A glutamate on one helix of the target, an ATP-cone domain-containing protein from Oceanirhabdus, lay against the second heavy-chain loop of an antibody Fv. Every structure and binding outcome described here was predicted by computation, and none was measured.

Target sequence: MKVLKRNGSVQDFSIDKVKTSIRNAAEDTHKPITDGDVEILSRGIERRLESLMREEITSNDIFENTLLVLMKYRFYNLAKEYREGAMDR

Starting Fv: VH: QVQLLESGGKLVKPGGSLRLSCAASGFTFSDYYMIWIRQAPGKGLEWISYISFLGGIIIYADSLMGRFTISRDNAKNSLYLQMNSLRTEDTAVYYCARSIHGLFLDDDNPEYDAHWGQGTLVTVSS VL: DIVMTQSPLSLPVTPGEPASISCRSSQSLELYYGGYELEWYLQKPGQSPQLLIYLASNRASGVPDRFSGSGSGTDFTLKISRVEAEDAGVYYCMQDYEDPYTFGGGTKVEIK

Predicted complex (target, then binder):
């Protein structure tokens, strides 16, 4: 699975970048997040992105699917911080 | 307080097109993903589609993906369903609903609620 | 797609007696933290559906205590401890665990 950048370049999807974004957002919450939590969330996000059945995805696809997974897994406070952090990126 | 009001349902000939609207009030529209559901006369409920908070995620029921288009306008608190190539089996009451999950929730005390509109009748008949 | 199978199709009930409705999913609906992405709706005659139960076992706001949900994995049950006339209608289970979301076929509760 590839990520289409704004400049037209294509690079491989990296779940590690998503995990990093989740951990960074978690620093701004009052709730601890474990490595196990990050692994489960990242598996859910990756599954959703694969279900799009597309060879190329965008940064917005990654953002919105990450946000949805956080919400469905009841990480509401983390979802709010993740949304705000994306505005800063 | 929370209100969802569908409109635009009418009689249309097969092969025609129709755009449904859903006006939302009494809540922060952009905090929810939105859902269309339909019910053919005398039949059960069928989920059609949902659209995420900003419109970046759109999912359709498999049989309808090519003919229907969901969209939202958060500035107008409105949800839309563009229906093309209508068939007689698309005859149904179409409901607008908001998700039970939302950005207003909090980890410590989540309170789930769901609201459906009253529906709008689409009739596809020659 | 996840197939949701409800039984019975029709359930005539004498007022004051208990009622039980079954919903079975074709795969597990279990969430990471426990709980199940399974909802119960009631559609009263001439009305739009209304939420009764979310996450398999939690009553929505304003839903009377006589309604309860239970189950795990793939097998879920809605119970009405003492049916009242206003409980007549069609009950639907729905999964929102995996896209596309799917409803059960419905159970019509009729008051005798």
């Amino acid at each position: 699975m590839k990520v289409l950048k704004r400049n037209g370049s294509v690079q491989d999807f990296s779940i590690d970048k998503v995990k990093t974004s989740i951990r960074n957002a978690a620093e701004d919450t009052h709730k601890p997040i474990t490595d196990g939590d990050v692994e489960i969330l990242s598996r859910g996000i990756e599954r959703r992105l694969e279900s799009l059945m597309r060879e190329e995805i965008t940064s917005n696809d990654i953002f919105e699917n990450t946000l949805l997974v956080l919400m469905k897994y009841r990480f509401y406070n983390l979802a709010k911080e993740y949304r705000e952090g994306a505005m800063d990126r | 307080q929370v209100q969802l009001l569908e409109s635009g349902g009418k009689l249309v000939k097969p092969g025609g097109s129709l755009r449904l609207s859903c006006a939302a009030s009494g809540f922060t529209f952009s905090d929810y993903y939105m859902i269309w559901i339909r019910q053919a006369p005398g039949k059960g409920l069928e989920w059609i589609s949902y659209i995420s908070f900003l419109g970046g995620i759109i999912i359709y029921a498999d049989s309808l993906m090519g003919r229907f288009t969901i969209s939202r306008d958060n500035a107008k608190n409105s949800l839309y369903l563009q229906m093309n190539s209508l068939r007689t089996e698309d005859t149904a009451v179409y409901y607008c609903a908001r998700s039970i999950h939302g950005l207003f929730l909090d980890d410590d005390n989540p309170e789930y609620d769901a609201h459906w509109g009253q529906g709008t009748l689409v009739t596809v008949s020659s | 797609d996840i197939v949701m199978t409800q039984s019975p199709l029709s359930l005539p009930v004498t007022p004051g007696e208990p009622a039980s409705i079954s919903c079975r999913s074709s795969q597990s609906l279990e969430l990471y933290y426990g709980g199940y992405e399974l909802e119960w709706y009631l559609q009263k005659p001439g009305q739009s559906p209304q939420l009764l139960i979310y996450l398999a076992s939690n009553r929505a706001s304003g839903v009377p205590d006589r309604f309860s949900g239970s189950g795990s994995g793939t097998d879920f049950t809605l119970k009405i401890s003492r049916v009242e006339a206003e409980d007549a209608g069609v009950y639907y289970c729905m999964q929102d665990y995996e896209d596309p979301y799917t409803f059960g076929g419905g159970t019509k509760v009729e008051i005798k």

Binder residues carry the prefix H: or L: for the heavy or light chain, and target residues carry none. Numbering is sequential along each chain and follows no antibody scheme. At the outset, CDR-H2 met that glutamate, E64, and the nonpolar F63, L67, L68 and M71. CDR-H3 reached Y76, N77 and R83, while the light chain contacted D37, R48 and K72. Each variant was built from, and compared with, the best design so far, called the parent sequence.

The first variant was H:Y50P/H:G56R/H:I57L. H:Y50 had grazed R48 and L68, the H:G56 backbone had hydrogen-bonded to E64, and H:I57 had packed against E64, N65 and L68. The edits rendered the binder less sticky in the prediction and were dropped. No reliable pose emerged, though proline could have distorted the strand leading into CDR-H2.

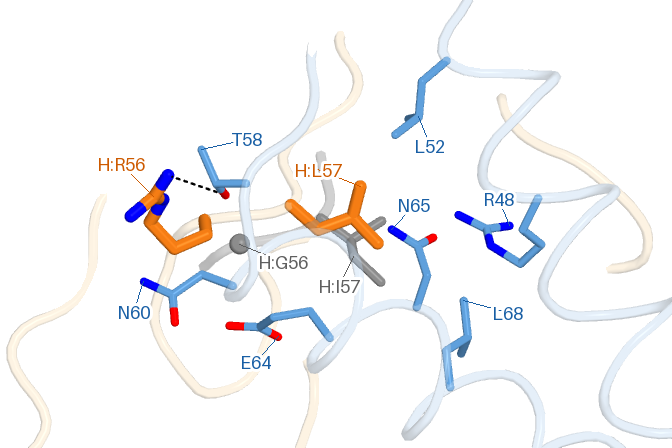
H:I57L and H:G56R near E64, N65 and L68, with old side chains gray, new ones orange and target residues blue. Here and below, any dashes link polar atoms that lie close in one sampled model; the text counts only contacts that most of the models share.

In H:D106R/L:Y33F/L:Y101F, the aspartate had lacked a steady partner, L:Y33 had hydrogen-bonded to D37 and rested on F75, and L:Y101 had brushed K72. This variant looked like a far worse predicted binder than the parent sequence. Phenylalanine lacks the hydroxyl that could bond to D37, but without a trustworthy pose the cause remained open.

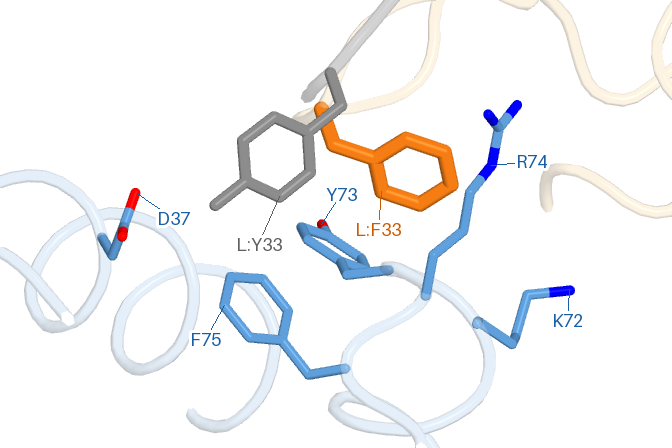
L:Y33F near D37 and F75, with the variant laid onto the earlier pose.

H:S52T/H:L103V/H:Y112N changed a serine bonded to E64, a leucine lying across M71, A79 and R83, and a tyrosine that both bonded to and packed on Y76. With these edits in place, the modelled target was engaged less well. Threonine kept the E64 bond, but the shorter valine missed A79 and asparagine let go of Y76. Lost packing probably outweighed a new salt bridge from H:D107 to K31.

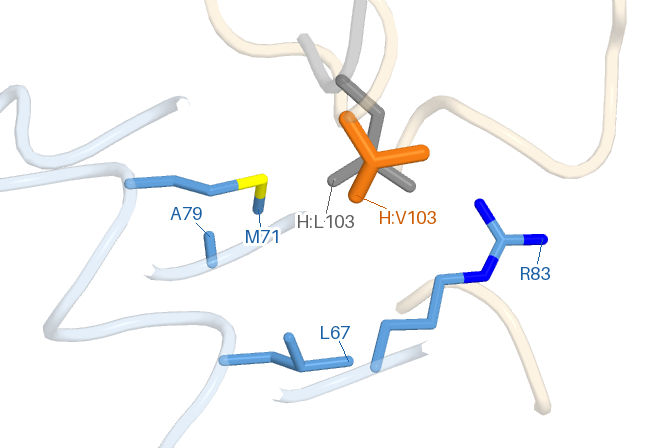
H:L103V beside M71, A79 and R83.

H:F53L/H:G56S/H:D106S replaced a ring packed on L67 and M71, the glycine bonded to E64, and the unpartnered aspartate. Carrying these edits, the Fv was predicted to bind far better, and it became the parent sequence. H:L53 bonded to E64 through its backbone, while H:S56 kept its backbone bond and added a side-chain bond and packing. H:S106 only skimmed Y76 and N77. Surrounding a carboxylate with hydrogen-bond donors plausibly explained the gain, although no edit was tested alone.

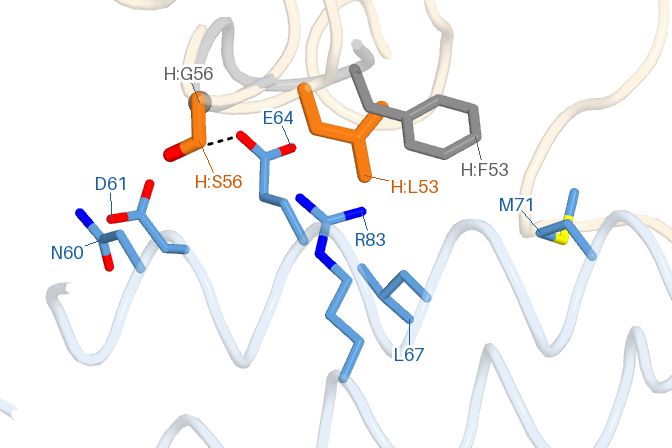
H:G56S and H:F53L near E64, L67 and M71.

H:S52P/H:L53Q/H:L54D altered three residues bonded to E64, of which H:L54 also packed on F63. In the computation, the edits appeared to compromise binding severely. The pose shifted, leaving H:Q53 bonded to T34 and D37. Proline cannot donate a hydrogen bond and aspartate would repel E64, so the loop had probably ceased to suit its site.

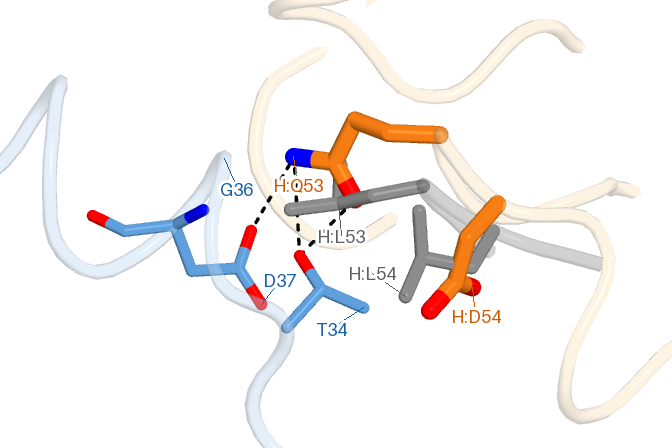
H:L53Q and H:L54D near T34, G36 and D37, with the old binder laid onto the new pose.

H:Y33R/H:S52G/H:S56R exchanged a tyrosine resting on L68 and both serines bonded to E64. It left the binder far less sticky by prediction, with no dependable pose. Arginine at H:56 had now featured in two weaker variants, suggesting that opposite charge was no substitute for a small donor that fitted.

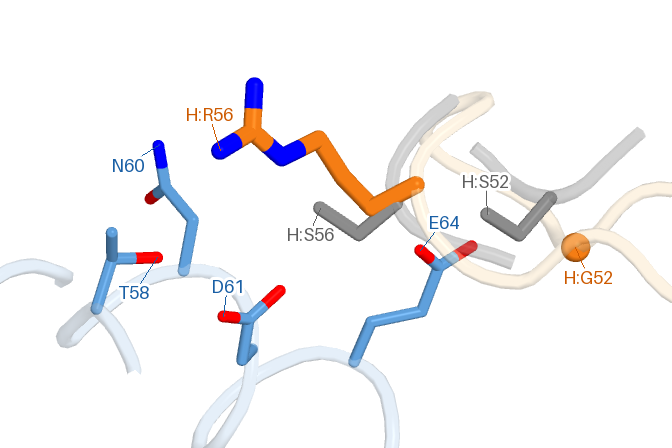
H:S56R and H:S52G near N60, D61 and E64.

In H:H101Y/H:G102T, the histidine had no steady contact in the parent sequence, and the glycine had grazed M71. The variant looked like neither a better nor a worse predicted binder and was not kept. Tyrosine bonded to and packed on K72, while threonine still only grazed M71. The added contacts did not explain the unchanged outcome.

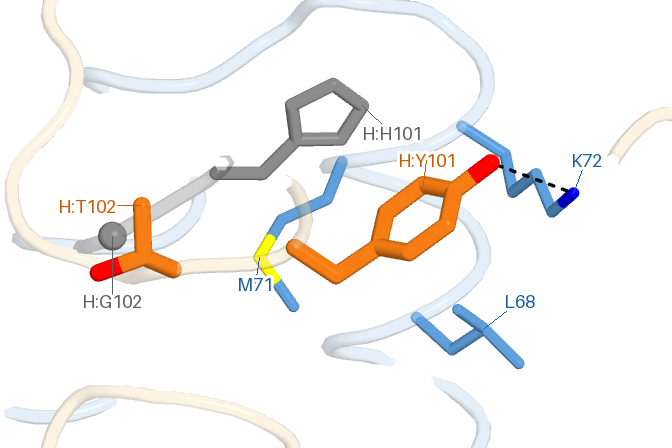
H:H101Y and H:G102T near L68, M71 and K72.

H:S30D/H:Y33F/H:H101N changed a serine whose backbone bonded to R83, the tyrosine on L68, and that same histidine. With these edits, predicted engagement was far worse. H:F33 stayed on L68 and H:N101 met M71, but H:D30 lost R83, H:L103 left A79 and R83, and H:G55 lost its backbone bond to E64. Loosening at both ends of this helical surface was a likely cause.

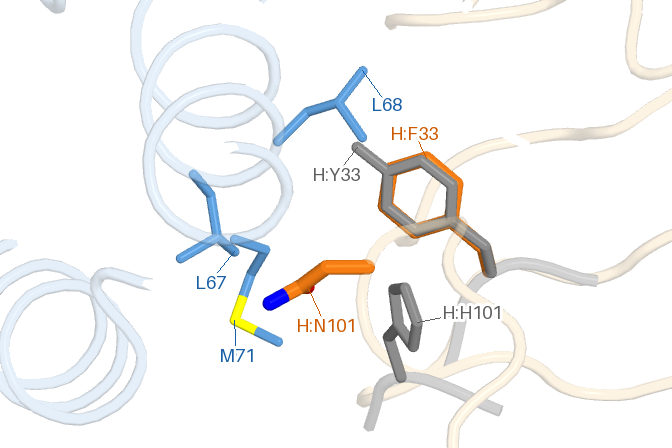
H:H101N and H:Y33F near L67, L68 and M71, with the old binder laid onto the new pose.

H:S106T/L:L55F enlarged a serine at the edge of Y76 and N77 and a leucine packed on R74. The resulting Fv was expected to bind like the parent sequence, which was retained. Both new residues reproduced the old contacts, although L:G34 lost a backbone bond to R74. The extra bulk seemed tolerated but unproductive.

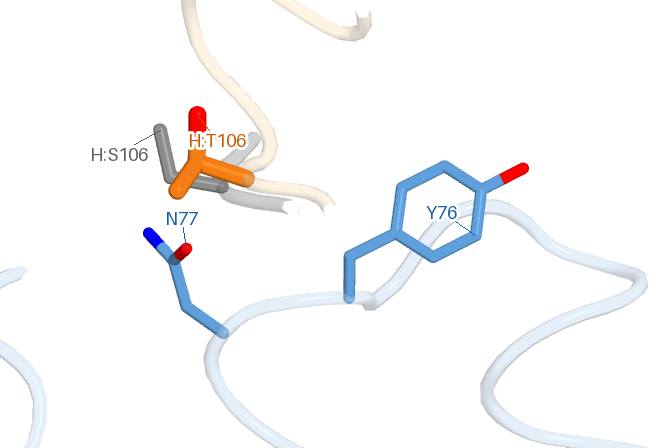
H:S106T beside Y76 and N77.

H:L53G/H:L103I replaced one leucine bonded through its backbone to E64 and another spanning M71, A79 and R83. The pair appeared to compromise modelled binding. Glycine preserved the E64 bond, but isoleucine found no steady contact, and H:D107 lost its bonds to the Y76 and N77 backbone. Like valine, isoleucine branches close to the main chain, which may have suited this position poorly.

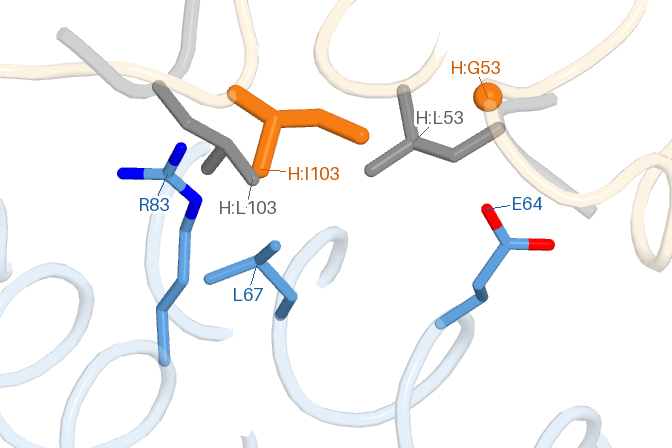
H:L103I and H:L53G near E64, L67 and R83, with the old binder laid onto the new pose.

In H:D31Q/H:L105H/H:D107Q, H:D31 had formed a salt bridge with R83, H:L105 had brushed Y76 and N77, and H:D107 had bonded to their backbone. The edits made the binder far less sticky in the model. The pose moved, the salt bridge disappeared, and H:Q107 merely packed on Y76. Neutral, longer glutamines apparently could not replace aspartates that paired with a positive charge or accepted backbone hydrogen bonds.

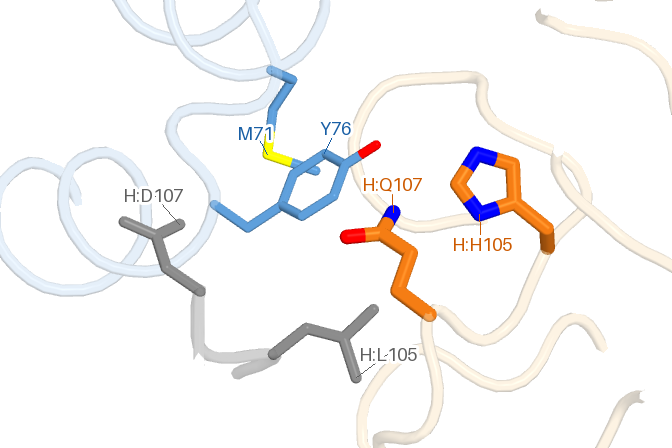
H:D107Q and H:L105H near M71 and Y76, with the old binder laid onto the new pose.

H:L103F/H:L105F/L:G35V added bulk at the leucine on M71, A79 and R83, the leucine bordering Y76, and a glycine bordering R74. This looked like a worse predicted binder. H:F103 traded A79 for L67 and L:V35 packed on R74, but L:Y33 lost D37, Y73 and F75. The larger groups may have displaced useful contacts as they made new ones.

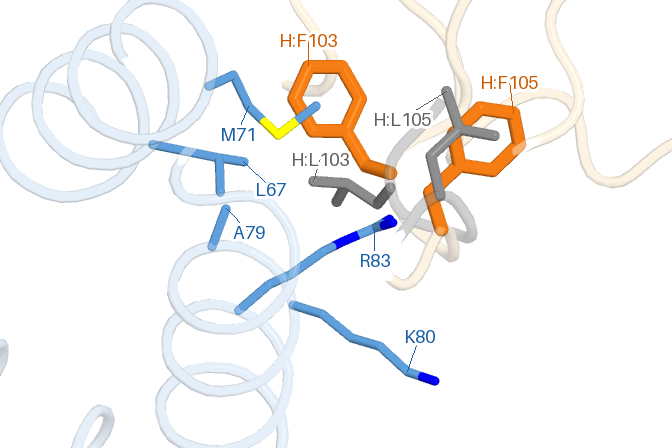
H:L103F and H:L105F near L67, M71, A79, K80 and R83.

H:L54I/H:D107P/L:E37F changed the leucine on F63 and E64, the aspartate bonded to Y76 and N77, and a glutamate that by now only grazed K72. With these edits in place, the target was engaged far less well in the prediction. L:F37 packed on K72, but H:I54 swapped F63 for N60 and proline made none of the aspartate's bonds. Either loss could have been responsible.

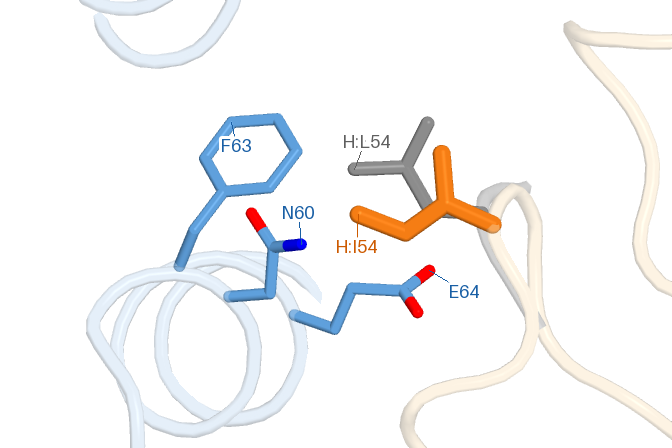
H:L54I beside N60, F63 and E64.

L:Y36N/L:E37H replaced a tyrosine without a steady partner and the same glutamate beside K72. Carrying this pair, the Fv was predicted to bind better and became the parent sequence. L:N36 remained free, while L:H37 packed on K72 and bonded to its backbone. L:Y32 took over the D37 bond from L:Y33, and L:L31 settled on K72 and Y73. The gain probably reflected a better fit of CDR-L1 as a whole.

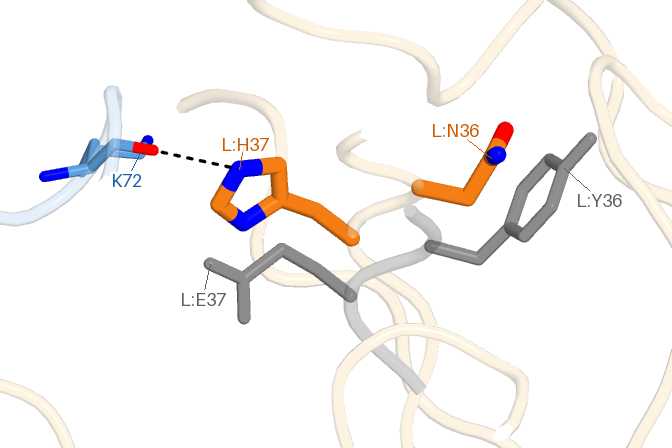
L:E37H and L:Y36N near K72.

H:L54I/H:H101Y revisited the leucine on F63 and E64 and the histidine, which now brushed M71. The edits appeared to weaken computed binding greatly. Tyrosine reached L67, M71 and R83, but isoleucine again left F63, H:G55 lost E64, and H:Y33 and H:I57 lost L68. Since H:H101Y had been tolerated in an earlier combination, H:L54I was the likelier cause, though not a proven one.

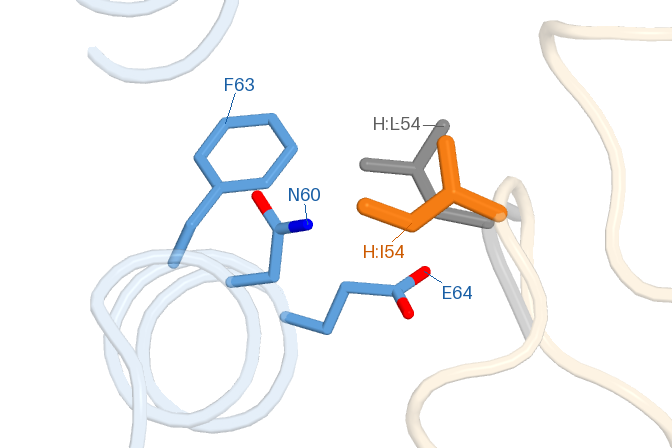
H:L54I near F63, E64 and N60.

In H:Y33F/H:G102T/L:Y97L, the old residues had respectively packed on L68, grazed M71 and bonded to K72 through the backbone. The edits rendered the binder stickier in the prediction and were carried forward. H:F33 covered both L68 and M71, as did H:H101, and H:L105 gained a backbone bond to K80. H:T102 and L:L97 kept their predecessors' contacts. Better nonpolar packing may have outweighed lost bonds from H:Y112 to Y76 and L:D96 to K72. H:Y33F had also appeared in a much weaker variant, so its value probably depended on the accompanying edits.

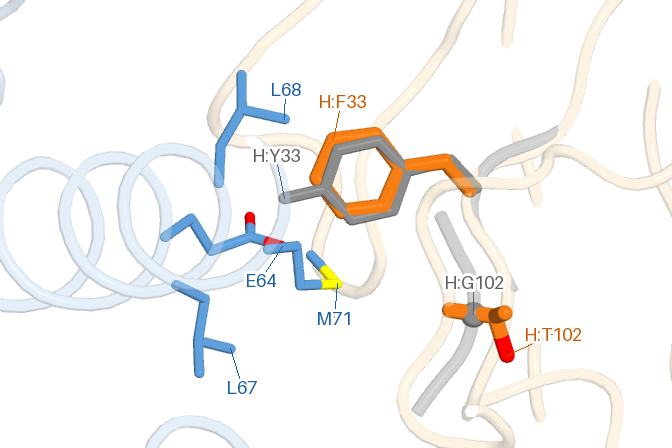
H:Y33F and H:G102T near L67, L68 and M71.

H:D31E/L:L55Q changed the aspartate paired with R83 and the leucine on R74. This variant looked like a worse binder in the model and was dropped. Glutamine still packed on R74, but glutamate barely reached R83, and L:Y32 lost D37. The salt bridge seemed to depend on side-chain length as well as charge.

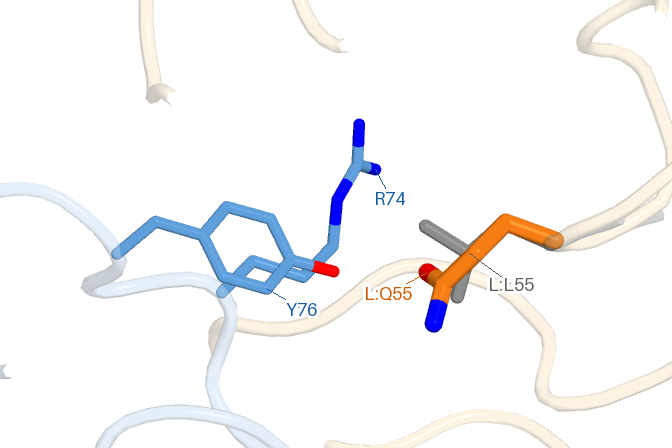
L:L55Q beside R74 and Y76.

The best design combined H:Y33F/H:F53L/H:G56S/H:G102T/H:D106S with L:Y36N/L:E37H/L:Y97L. It was predicted to bind far better than the starting Fv, with a confidently modelled interface.

Final Fv: VH: QVQLLESGGKLVKPGGSLRLSCAASGFTFSDYFMIWIRQAPGKGLEWISYISLLGSIIIYADSLMGRFTISRDNAKNSLYLQMNSLRTEDTAVYYCARSIHTLFLSDDNPEYDAHWGQGTLVTVSS VL: DIVMTQSPLSLPVTPGEPASISCRSSQSLELYYGGNHLEWYLQKPGQSPQLLIYLASNRASGVPDRFSGSGSGTDFTLKISRVEAEDAGVYYCMQDLEDPYTFGGGTKVEIK

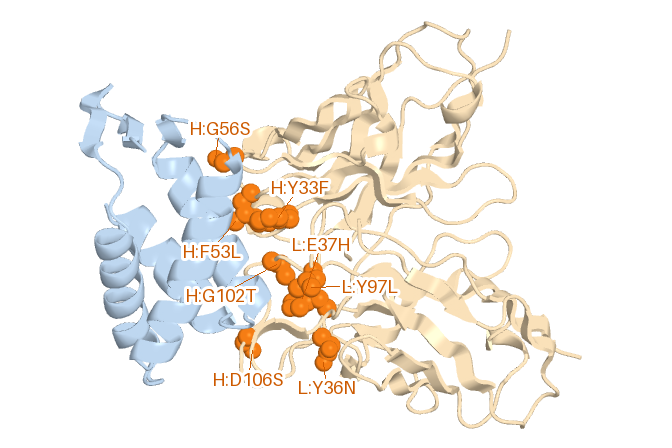
The final complex, with the target pale blue, the binder pale orange and side chains that differ from the start as orange spheres.

Against this target, the predictions favored a CDR-H2 that surrounded E64 with backbone donors and small serines at H:52 and H:56. The helical surface called for nonpolar side chains: leucine at H:54 on F63, isoleucine at H:57 on L68, an aromatic ring at H:33 on L68 and M71, and leucine at H:103 on A79 and R83. Aspartate was preferred at H:31, facing R83, and at H:107, facing K31 and the Y76 and N77 backbone. In the light chain, histidine at L:37 suited K72, and a tyrosine supplied a bond to D37.

The predictions disfavored variants with proline in or just before CDR-H2, arginine at H:56, isoleucine or aspartate at H:54, or replacements for H:D31, H:L103 or H:D107. Because edits always came in groups, these preferences remained inferences about individual positions.